An arginine, long and positively charged, stands near one end of a largely oily helical surface on serine O-acetyltransferase from Alteromonadales. That surface is the target for an 81-residue helical minibinder. All structures and binding effects here are computed rather than measured, and they may be mistaken.

The target: MKKESSVIRLYRLANYFYRKDYKGIARVLTRVLRLLFSAEIPASCYLGCGVELKHGGLGIVLHDNLQVGENTVIYQNVTIGGREQHGTPKIGKGVYIGAGACILGNVIVGDGARIGASSVVLKDVVEGTTVVGNPARQVEK

The starting binder: SEELEEALFELVEILAEELKDDEDPEELARKMQSAANKIGVEMVLEFFEEIVKGVDSEDEEDLEELIDAARRFVRRLIEQL

Structure prediction before any mutation:
């Protein structure tokens, strides 16, 4: 099993300094992360153990203070953000987020959910279910 | 090599300047990217990971301790050349 990718390691360093109140260094490391990986991953985020950012995090944009549960996989060009000040999503454990998906607003994505590529998620996703489309809807069995 | 030594000392300077809160973050980021271009992303990551290991996490938020850890790492790395 490979160790954490370079983008995740850099995020964890920025997070470490952020929590130690070395906010300047954390900000510098986050800017370096953006320059090296073309990803916006705030040092204030909590990315659980085993979280994977596929393709070096390319095009991923995460919201400040976002919580992502352990072992969740996020593909390239995913946006997880607020929706006109309606809060920030919460992402569960073991979630799969397909390339180009957008998860916006006060949304809870349950553990084990799968979000299809290019989907736009504006409502909660029940744990273990798959959603696709714009707007994302649960896939029928 | 001379490029390796220069890049490593630039990383120490970035740490020292940022902790003094005197430097433009954008300029520091450019310096760090230049270092990564010269010595590789892995070496830059090792530099900061070693600094984190060298800091006493319980009682010390000492700027001097962070810089000393950085200098110890640089010295060890240069000695291997």
């Amino acid at each position: 099993m490979k160790k954490e990718s370079s983008v995740i390691r850099l995020y964890r360093l920025a997070n470490y300094f952020y929590r130690k109140d070395y906010k300047g260094i954390a900000r510098v490391l986050t800017r370096v992360l953006r320059l090296l990986f073309s990803a916006e991953i705030p040092a204030s985020c909590y990315l659980g153990c085993g979280v994977e950012l596929k393709h070096g995090g390319l095009g991923i944009v995460l919201h400040d203070n976002l919580q992502v549960g352990e072992n969740t996989v996020i593909y390239q060009n995913v946006t997880i953000g607020g929706r006109e000040q309606h809060g920030t999503p919460k992402i569960g454990k073991g979630v799969y987020i397909g390339a180009g998906a957008c998860i916006l607003g006060n949304v809870i994505v349950g553990d084990g959910a799968r979000i299809g590529a290019s989907s736009v998620v504006l409502k909660d996703v029940v744990e273990g279910t798959t959603v696709v489309g714009n707007p994302a809807r649960q896939v029928e069995k | 090599s001379e490029e390796l030594e220069e890049a490593l000392f630039e990383l120490v300077e970035i740490l020292a300047e940022e902790l003094k809160d005197d430097e433009d973050p954008e300029e520091l980021a450019r310096k760090m990217q230049s270092a990564a271009n010269k010595i590789g992303v892995e070496m830059v990551l090792e530099f900061f990971e070693e600094i984190v290991k060298g800091v006493d996490s319980e009682d010390e938020e000492d700027l001097e301790e962070l810089i000393d850890a950085a200098r110890r790492f640089v010295r060890r790395l240069i000695e291997q050349l």

The arginine is the target's Arg9, and the binder's Glu42 and Glu49 form salt bridges with it. Nearby, binder residues Leu45, Phe48 and Val52 from helix 3 cover the target's Leu10, Leu13, Tyr16 and Phe17. The binder's helix 2 lies along the target's Val28, Arg31 and Val32. Each trial mutates the best binder so far, called the template.

## Trial 1: Positions 33 and 75

Gln33Arg with Arg75Glu scores below the starting design. Gln33 only grazes the target's Leu35 and Leu36, and Arg75 has no lasting contact. The variant cannot be placed reliably on the target, so its contacts are unknown, but a charge beside two leucines is a plausible cost.

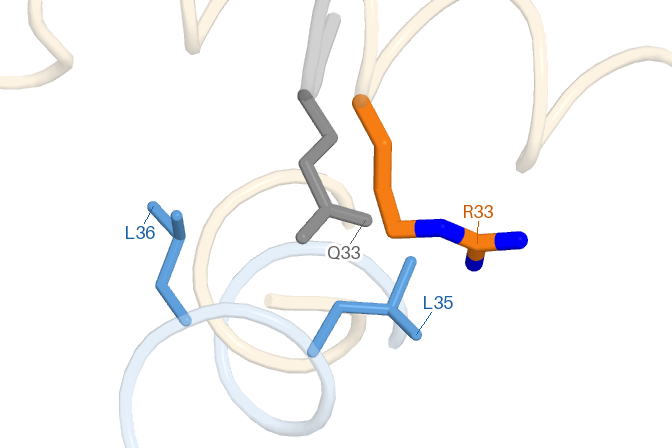
Gln33Arg, overlaid on the earlier pose near Leu35 and Leu36, with the old side chain gray, the new one orange and target residues blue. In every panel, a dashed line is a polar contact in that particular model; only those that persist from model to model count as bonds in the text.

## Trial 2: Positions 29, 52 and 55

Ala29Tyr, Val52Leu and Val55Ile come out behind in the prediction. In the template, Ala29 rests against the target's Arg31, Val52 meets Tyr16 and Phe17, and Val55 brushes Tyr16. All three replacements are larger, so crowding may explain why no convincing complex forms.

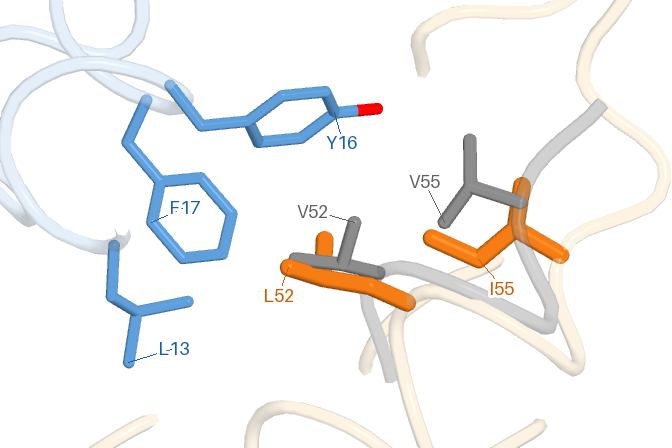
Val52Leu and Val55Ile with the target's Leu13, Tyr16 and Phe17.

## Trial 3: Positions 33, 62 and 66

Gln33Val, Asp62Thr and Leu66Met are predicted to boost binding greatly, and the variant becomes the template. Where glutamine made glancing contact, Val33 nestles against the target's Val32, Leu35 and Leu36. Met66 reaches Phe17 and Tyr22, whereas leucine only skimmed Tyr22. Thr62, like the aspartate before it, hardly meets Tyr22. Better hydrophobic packing is the likely gain, though no mutation is tested alone.

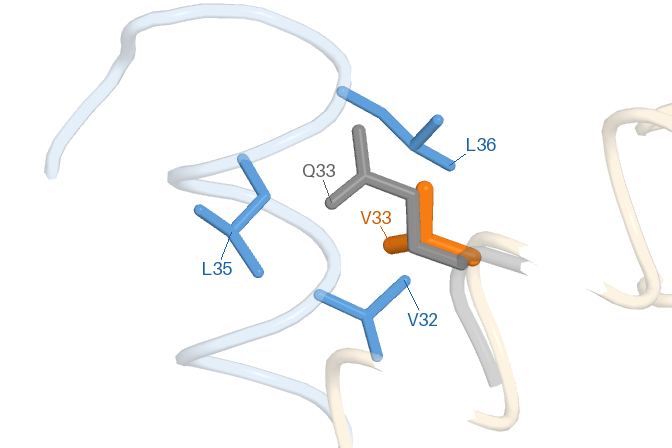
Gln33Val with the target's Val32, Leu35 and Leu36.

## Trial 4: Positions 25 and 42

Pro25Leu and Glu42Tyr score far below the template, with no dependable pose. Pro25 lightly touches the target's Arg27 and Val28, while Glu42 now pairs with both Lys3 and Arg9. A neutral tyrosine cannot make those salt bridges, and replacing proline may also alter the start of helix 2.

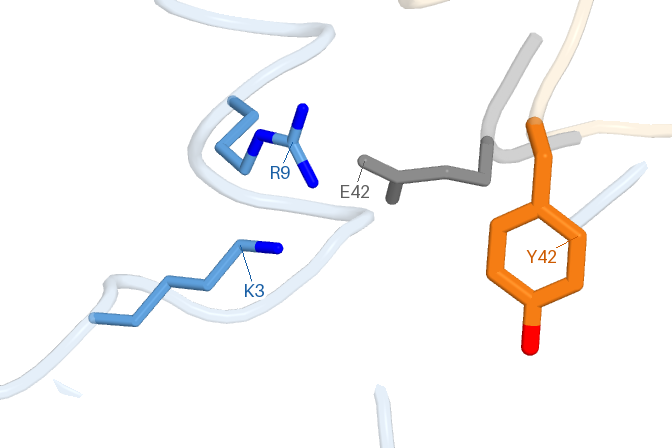
Glu42Tyr with the target's Lys3 and Arg9.

## Trial 5: Positions 25, 45 and 48

Pro25Ala, Leu45Lys and Phe48Leu are predicted to diminish binding sharply. The template's Leu45 lies against the target's Ser6, Arg9 and Leu10, and Phe48 against Leu13, Phe17 and Leu29. The variant's placement is uncertain, but lysine is a natural suspect, bringing positive charge into a partly oily spot beside Arg9.

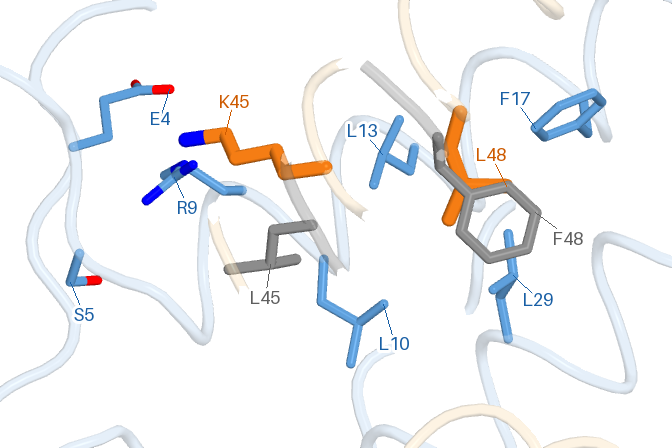
Leu45Lys and Phe48Leu, overlaid on the earlier pose near the target's Arg9, Leu10, Leu13, Phe17 and Leu29.

## Trial 6: Positions 41, 62 and 63

With Val41Ser, Thr62Val and Leu63Met, the binder falls far behind in the prediction and has no reliable pose. Val41 sits at the fringe of the target's Ser6 and Leu36, and Thr62 and Leu63 at the fringe of Tyr22. Such faint contacts do not explain so large a loss.

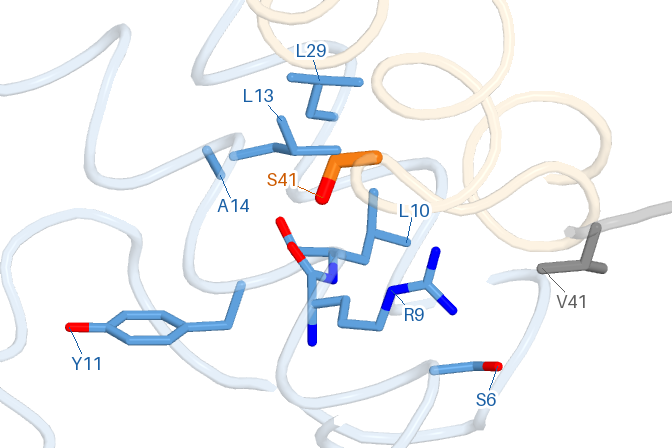
Val41Ser, overlaid on the earlier pose near the target's Ser6, Arg9 and Leu10.

## Trial 7: Positions 42 and 46

Glu42Leu plus Glu46Ala scores far below the template. Glu42 bridges to the target's Lys3 and Arg9, and Glu46 lies just within reach of Arg9. No trustworthy complex emerges, probably because the binder has shed negative charge facing a positive patch.

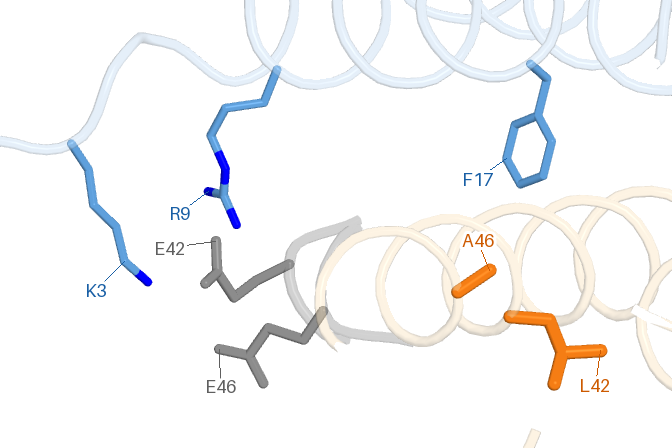
Glu42Leu and Glu46Ala, overlaid on the earlier pose near the target's Lys3 and Arg9.

## Trial 8: Positions 18, 48 and 49

Glu18Ser, Phe48Ile and Glu49Arg come out far behind, with the predicted placement unresolved. In the template, Glu18 leans on the target's Gly24 and Ile25, Phe48 fills the space by Leu13, Phe17 and Leu29, and Glu49 pairs with Arg9 while touching Leu13. Reversing the charge at 49 would turn attraction into repulsion, although the other mutations may contribute.

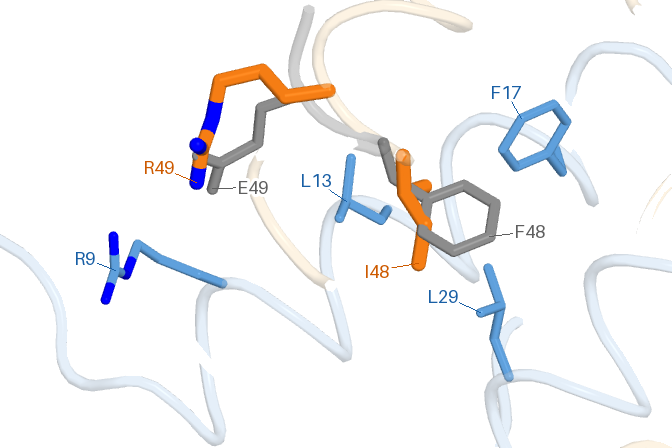
Phe48Ile and Glu49Arg with the target's Arg9, Leu13, Phe17 and Leu29.

## Trial 9: Positions 26, 28 and 49

Glu26Ala, Leu28Met and Glu49Asp bring a steep drop in predicted binding and leave the pose in doubt. Alanine gives up Glu26's salt bridge to the target's Arg31, and methionine reshapes the side chain facing Val28. Aspartate keeps the charge at 49 but may be too short to reach both Arg9 and Leu13.

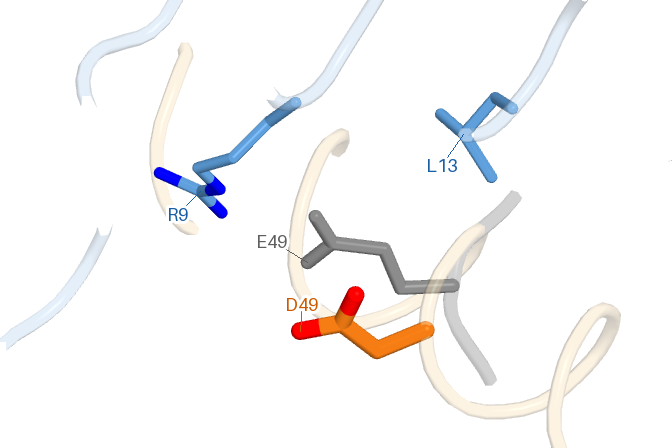
Glu49Asp, overlaid on the earlier pose near the target's Arg9 and Leu13.

## Trial 10: Positions 30 and 55

Arg30Glu and Val55Ala score about level with the template, which stays. The binder's Arg30 sits close to the target's like-charged Arg31; glutamate removes that pairing but merely brushes Leu35. Ala55 touches Tyr16 as lightly as valine did. Elsewhere, Leu63 gains a backbone hydrogen bond to Tyr22 and Met66 loses Phe17, so gains and losses may cancel.

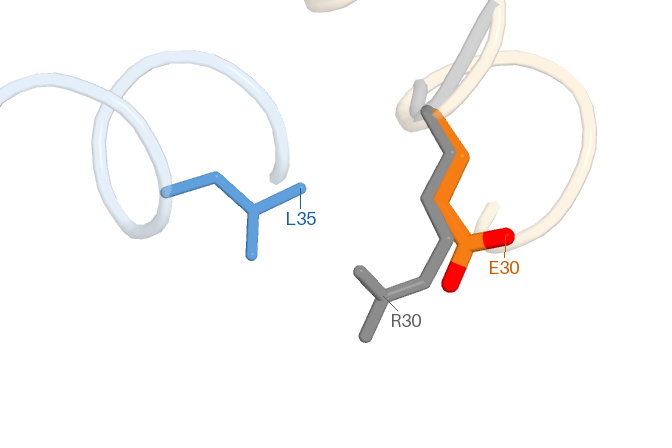
Arg30Glu with the target's Leu35.

## Trial 11: Positions 42 and 45

Glu42Asp with Leu45Met is predicted to diminish binding. The shorter Asp42 holds the target's Arg9 but lets go of Lys3. Met45 keeps leucine's contacts and adds Leu13, and Val41 settles onto Leu36. The extra packing does not rescue the variant, suggesting that glutamate's reach matters.

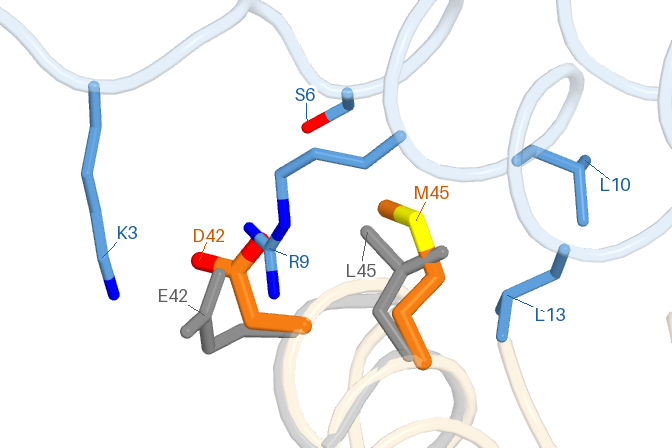
Leu45Met and Glu42Asp with the target's Lys3, Ser6, Arg9, Leu10 and Leu13.

## Trial 12: Positions 55 and 59

Val55His and Asp59Gly come out ahead in the prediction and are carried forward. Val55 grazed the target's Tyr16, yet His55 has no consistent partner, and loop position 59 has none before or after. The contacts leave this gain unexplained, though glycine may let the loop bend more easily.

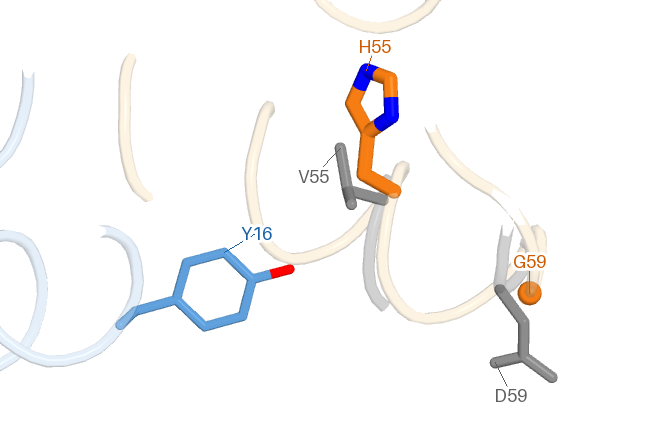
Val55His and Asp59Gly with the target's Tyr16.

## Trial 13: Positions 41, 45 and 48

Val41Gly, Leu45Ile and Phe48Tyr score far below the template and yield no credible pose. Val41 only skims the target's Leu36, but glycine tends to loosen a helix. Isoleucine changes the shape presented to Ser6, Arg9 and Leu10, and tyrosine adds a hydroxyl among the oily Leu13, Phe17 and Leu29. Any of these could be responsible.

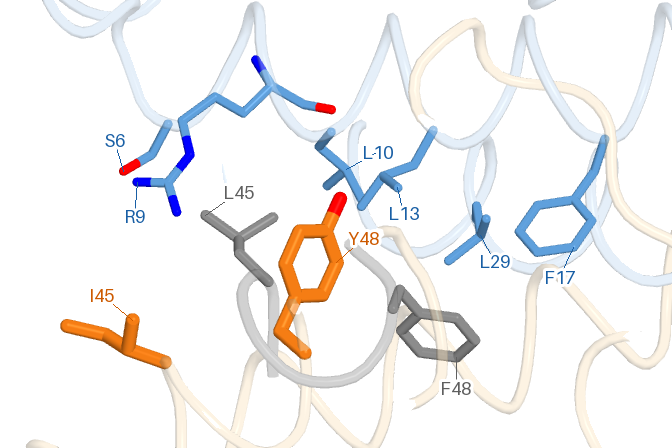
Leu45Ile and Phe48Tyr, overlaid on the earlier pose near the target's Arg9, Leu10, Leu13, Phe17 and Leu29.

## Trial 14: Positions 28, 48 and 66

Leu28Ser, Phe48Leu and Met66Leu are predicted to boost binding, giving a new template. Ser28 still meets the target's Val28, Leu48 retains only Leu13, and position 66 loses its hold on Phe17 and Tyr22. Meanwhile, the binder's Leu19 gains Tyr22, and His55 gains Tyr16 and Lys20, so the binder may be seating itself differently. Leucine is evidently acceptable at 48 here, which shifts suspicion in trial 5 toward Leu45Lys or Pro25Ala.

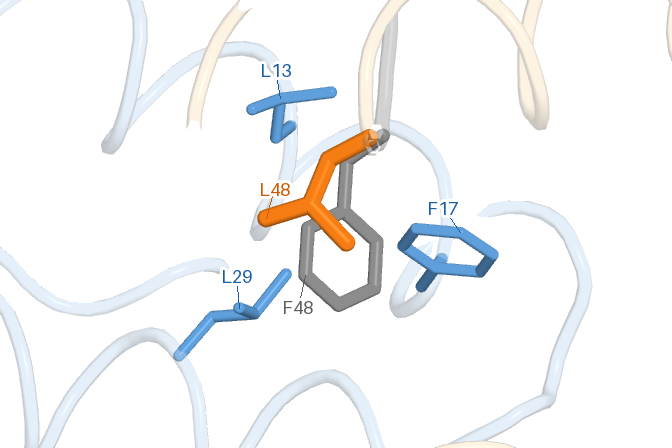
Phe48Leu with the target's Leu13, Phe17 and Leu29.

## Trial 15: Positions 18 and 60

Glu18Arg and Glu60Gly score above the template and are kept. Glu18 lay against the target's Ile25 and Val28, whereas Arg18 has no stable contact. Gly60 just brushes the target's Lys20, where glutamate had no regular partner.

The benefit may be indirect. The binder's Lys20 gains a backbone hydrogen bond to Arg27, Asp24 a salt bridge to Arg31, and Arg30 packing against Leu35. In exchange, Leu19 leaves Tyr22, Val52 leaves Leu13, and His55 loses a hydrogen bond to Tyr16.

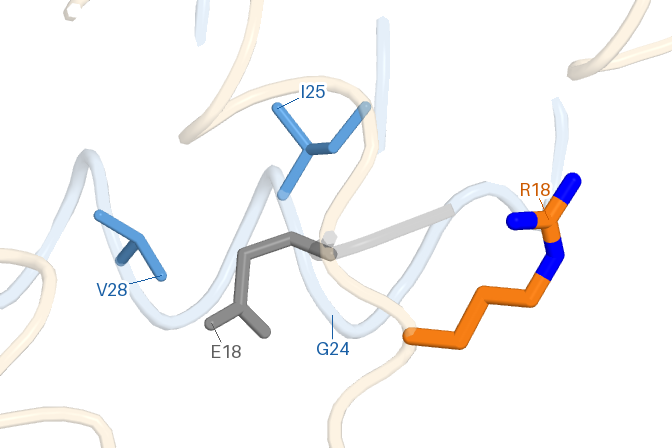
Glu18Arg with the target's Gly24, Ile25 and Val28.

## Trial 16: Positions 18, 41 and 75

Arg18Leu, Val41Leu and Arg75Glu come out behind in the prediction. Leu18 regains the target's Ile25 and Val28, Leu41 turns a glancing touch on Leu36 into packing with Leu36 and Phe37, and position 75 stays uninvolved. Leu19 and Val33 also gain packing, and Asp22 pairs with Arg27. However, the binder's Lys20 and Glu23 lose their backbone hydrogen bonds to Arg27, and Asp24 loses Arg31. Those polar links may be worth more than the added contacts.

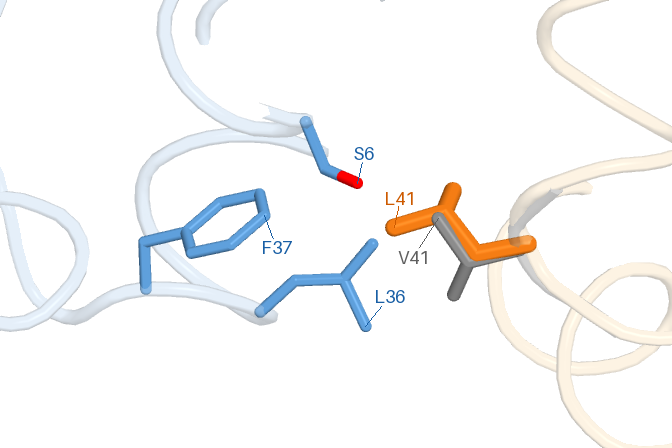
Val41Leu with the target's Ser6, Leu36 and Phe37.

## Trial 17: Positions 25, 52 and 62

Pro25Ala, Val52His and Thr62Ile are predicted to diminish binding severely, and the pose becomes unreliable. In the template, Pro25 fits against the target's Arg27, Val28 and Arg31, Val52 against Tyr16 and Phe17, and Thr62 makes a backbone hydrogen bond to Tyr22. Losing proline's ring, putting a polar group against the aromatics or disturbing the loop could each do harm.

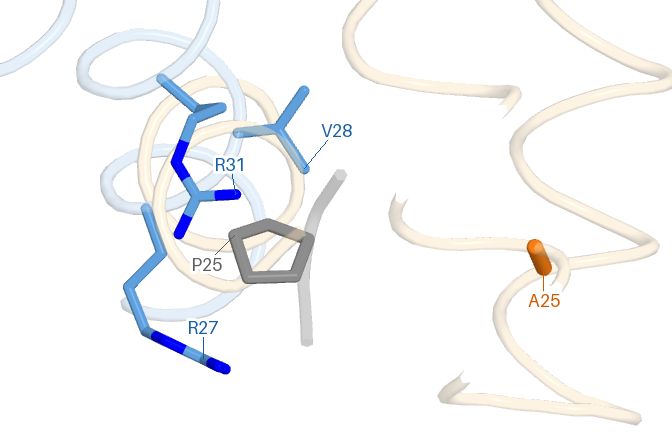
Pro25Ala, overlaid on the earlier pose near the target's Arg27, Val28 and Arg31.

## What the predictions favor

The best design comes from trial 15. It scores far above the start, has a confidently modelled interface, and carries Glu18Arg, Leu28Ser, Gln33Val, Phe48Leu, Val55His, Asp59Gly, Glu60Gly and Asp62Thr.

Its sequence: SEELEEALFELVEILAERLKDDEDPEESARKMVSAANKIGVEMVLEFLEEIVKGHDSEGGETLEELIDAARRFVRRLIEQL

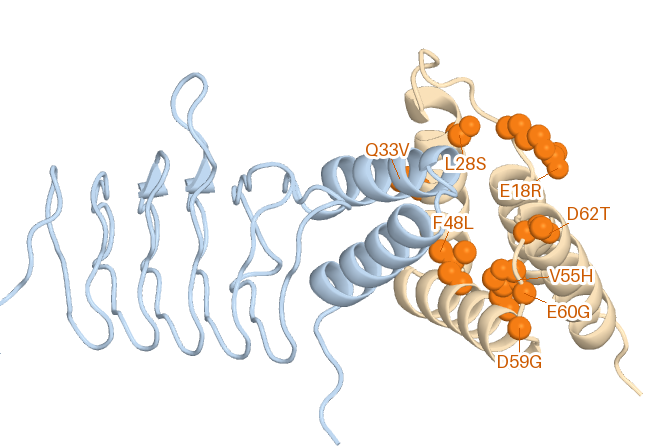
The final complex, with the target pale blue, the binder pale orange and side chains that differ from the start as orange spheres.

The predictions favor acidic side chains opposite the target's positive ones: glutamates at binder positions 42 and 49 for Arg9, with Glu42 also reaching Lys3, and Asp24 and Glu26 for Arg31. The loop before helix 2 adds backbone hydrogen bonds to Arg27.

Between these anchors, the models prefer modestly sized hydrophobic groups. The binder's Leu45 and Leu48 cover Leu10 and Leu13, Val52 meets Tyr16 and Phe17, and Pro25, Ala29, Met32 and Val33 follow the target helix from Arg27 to Leu36. At the rim, His55, Asp56 and Thr62 hydrogen-bond to the target's tyrosines, while Leu63 and Leu66 rest on Tyr22.

Because mutations come in groups, the warnings are inferences. The predictions argue against removing, shortening or reversing the acids near Arg9, placing positive charge at 33 or 45, replacing Pro25, enlarging Val52, and trading the loop's polar links for more oily contact.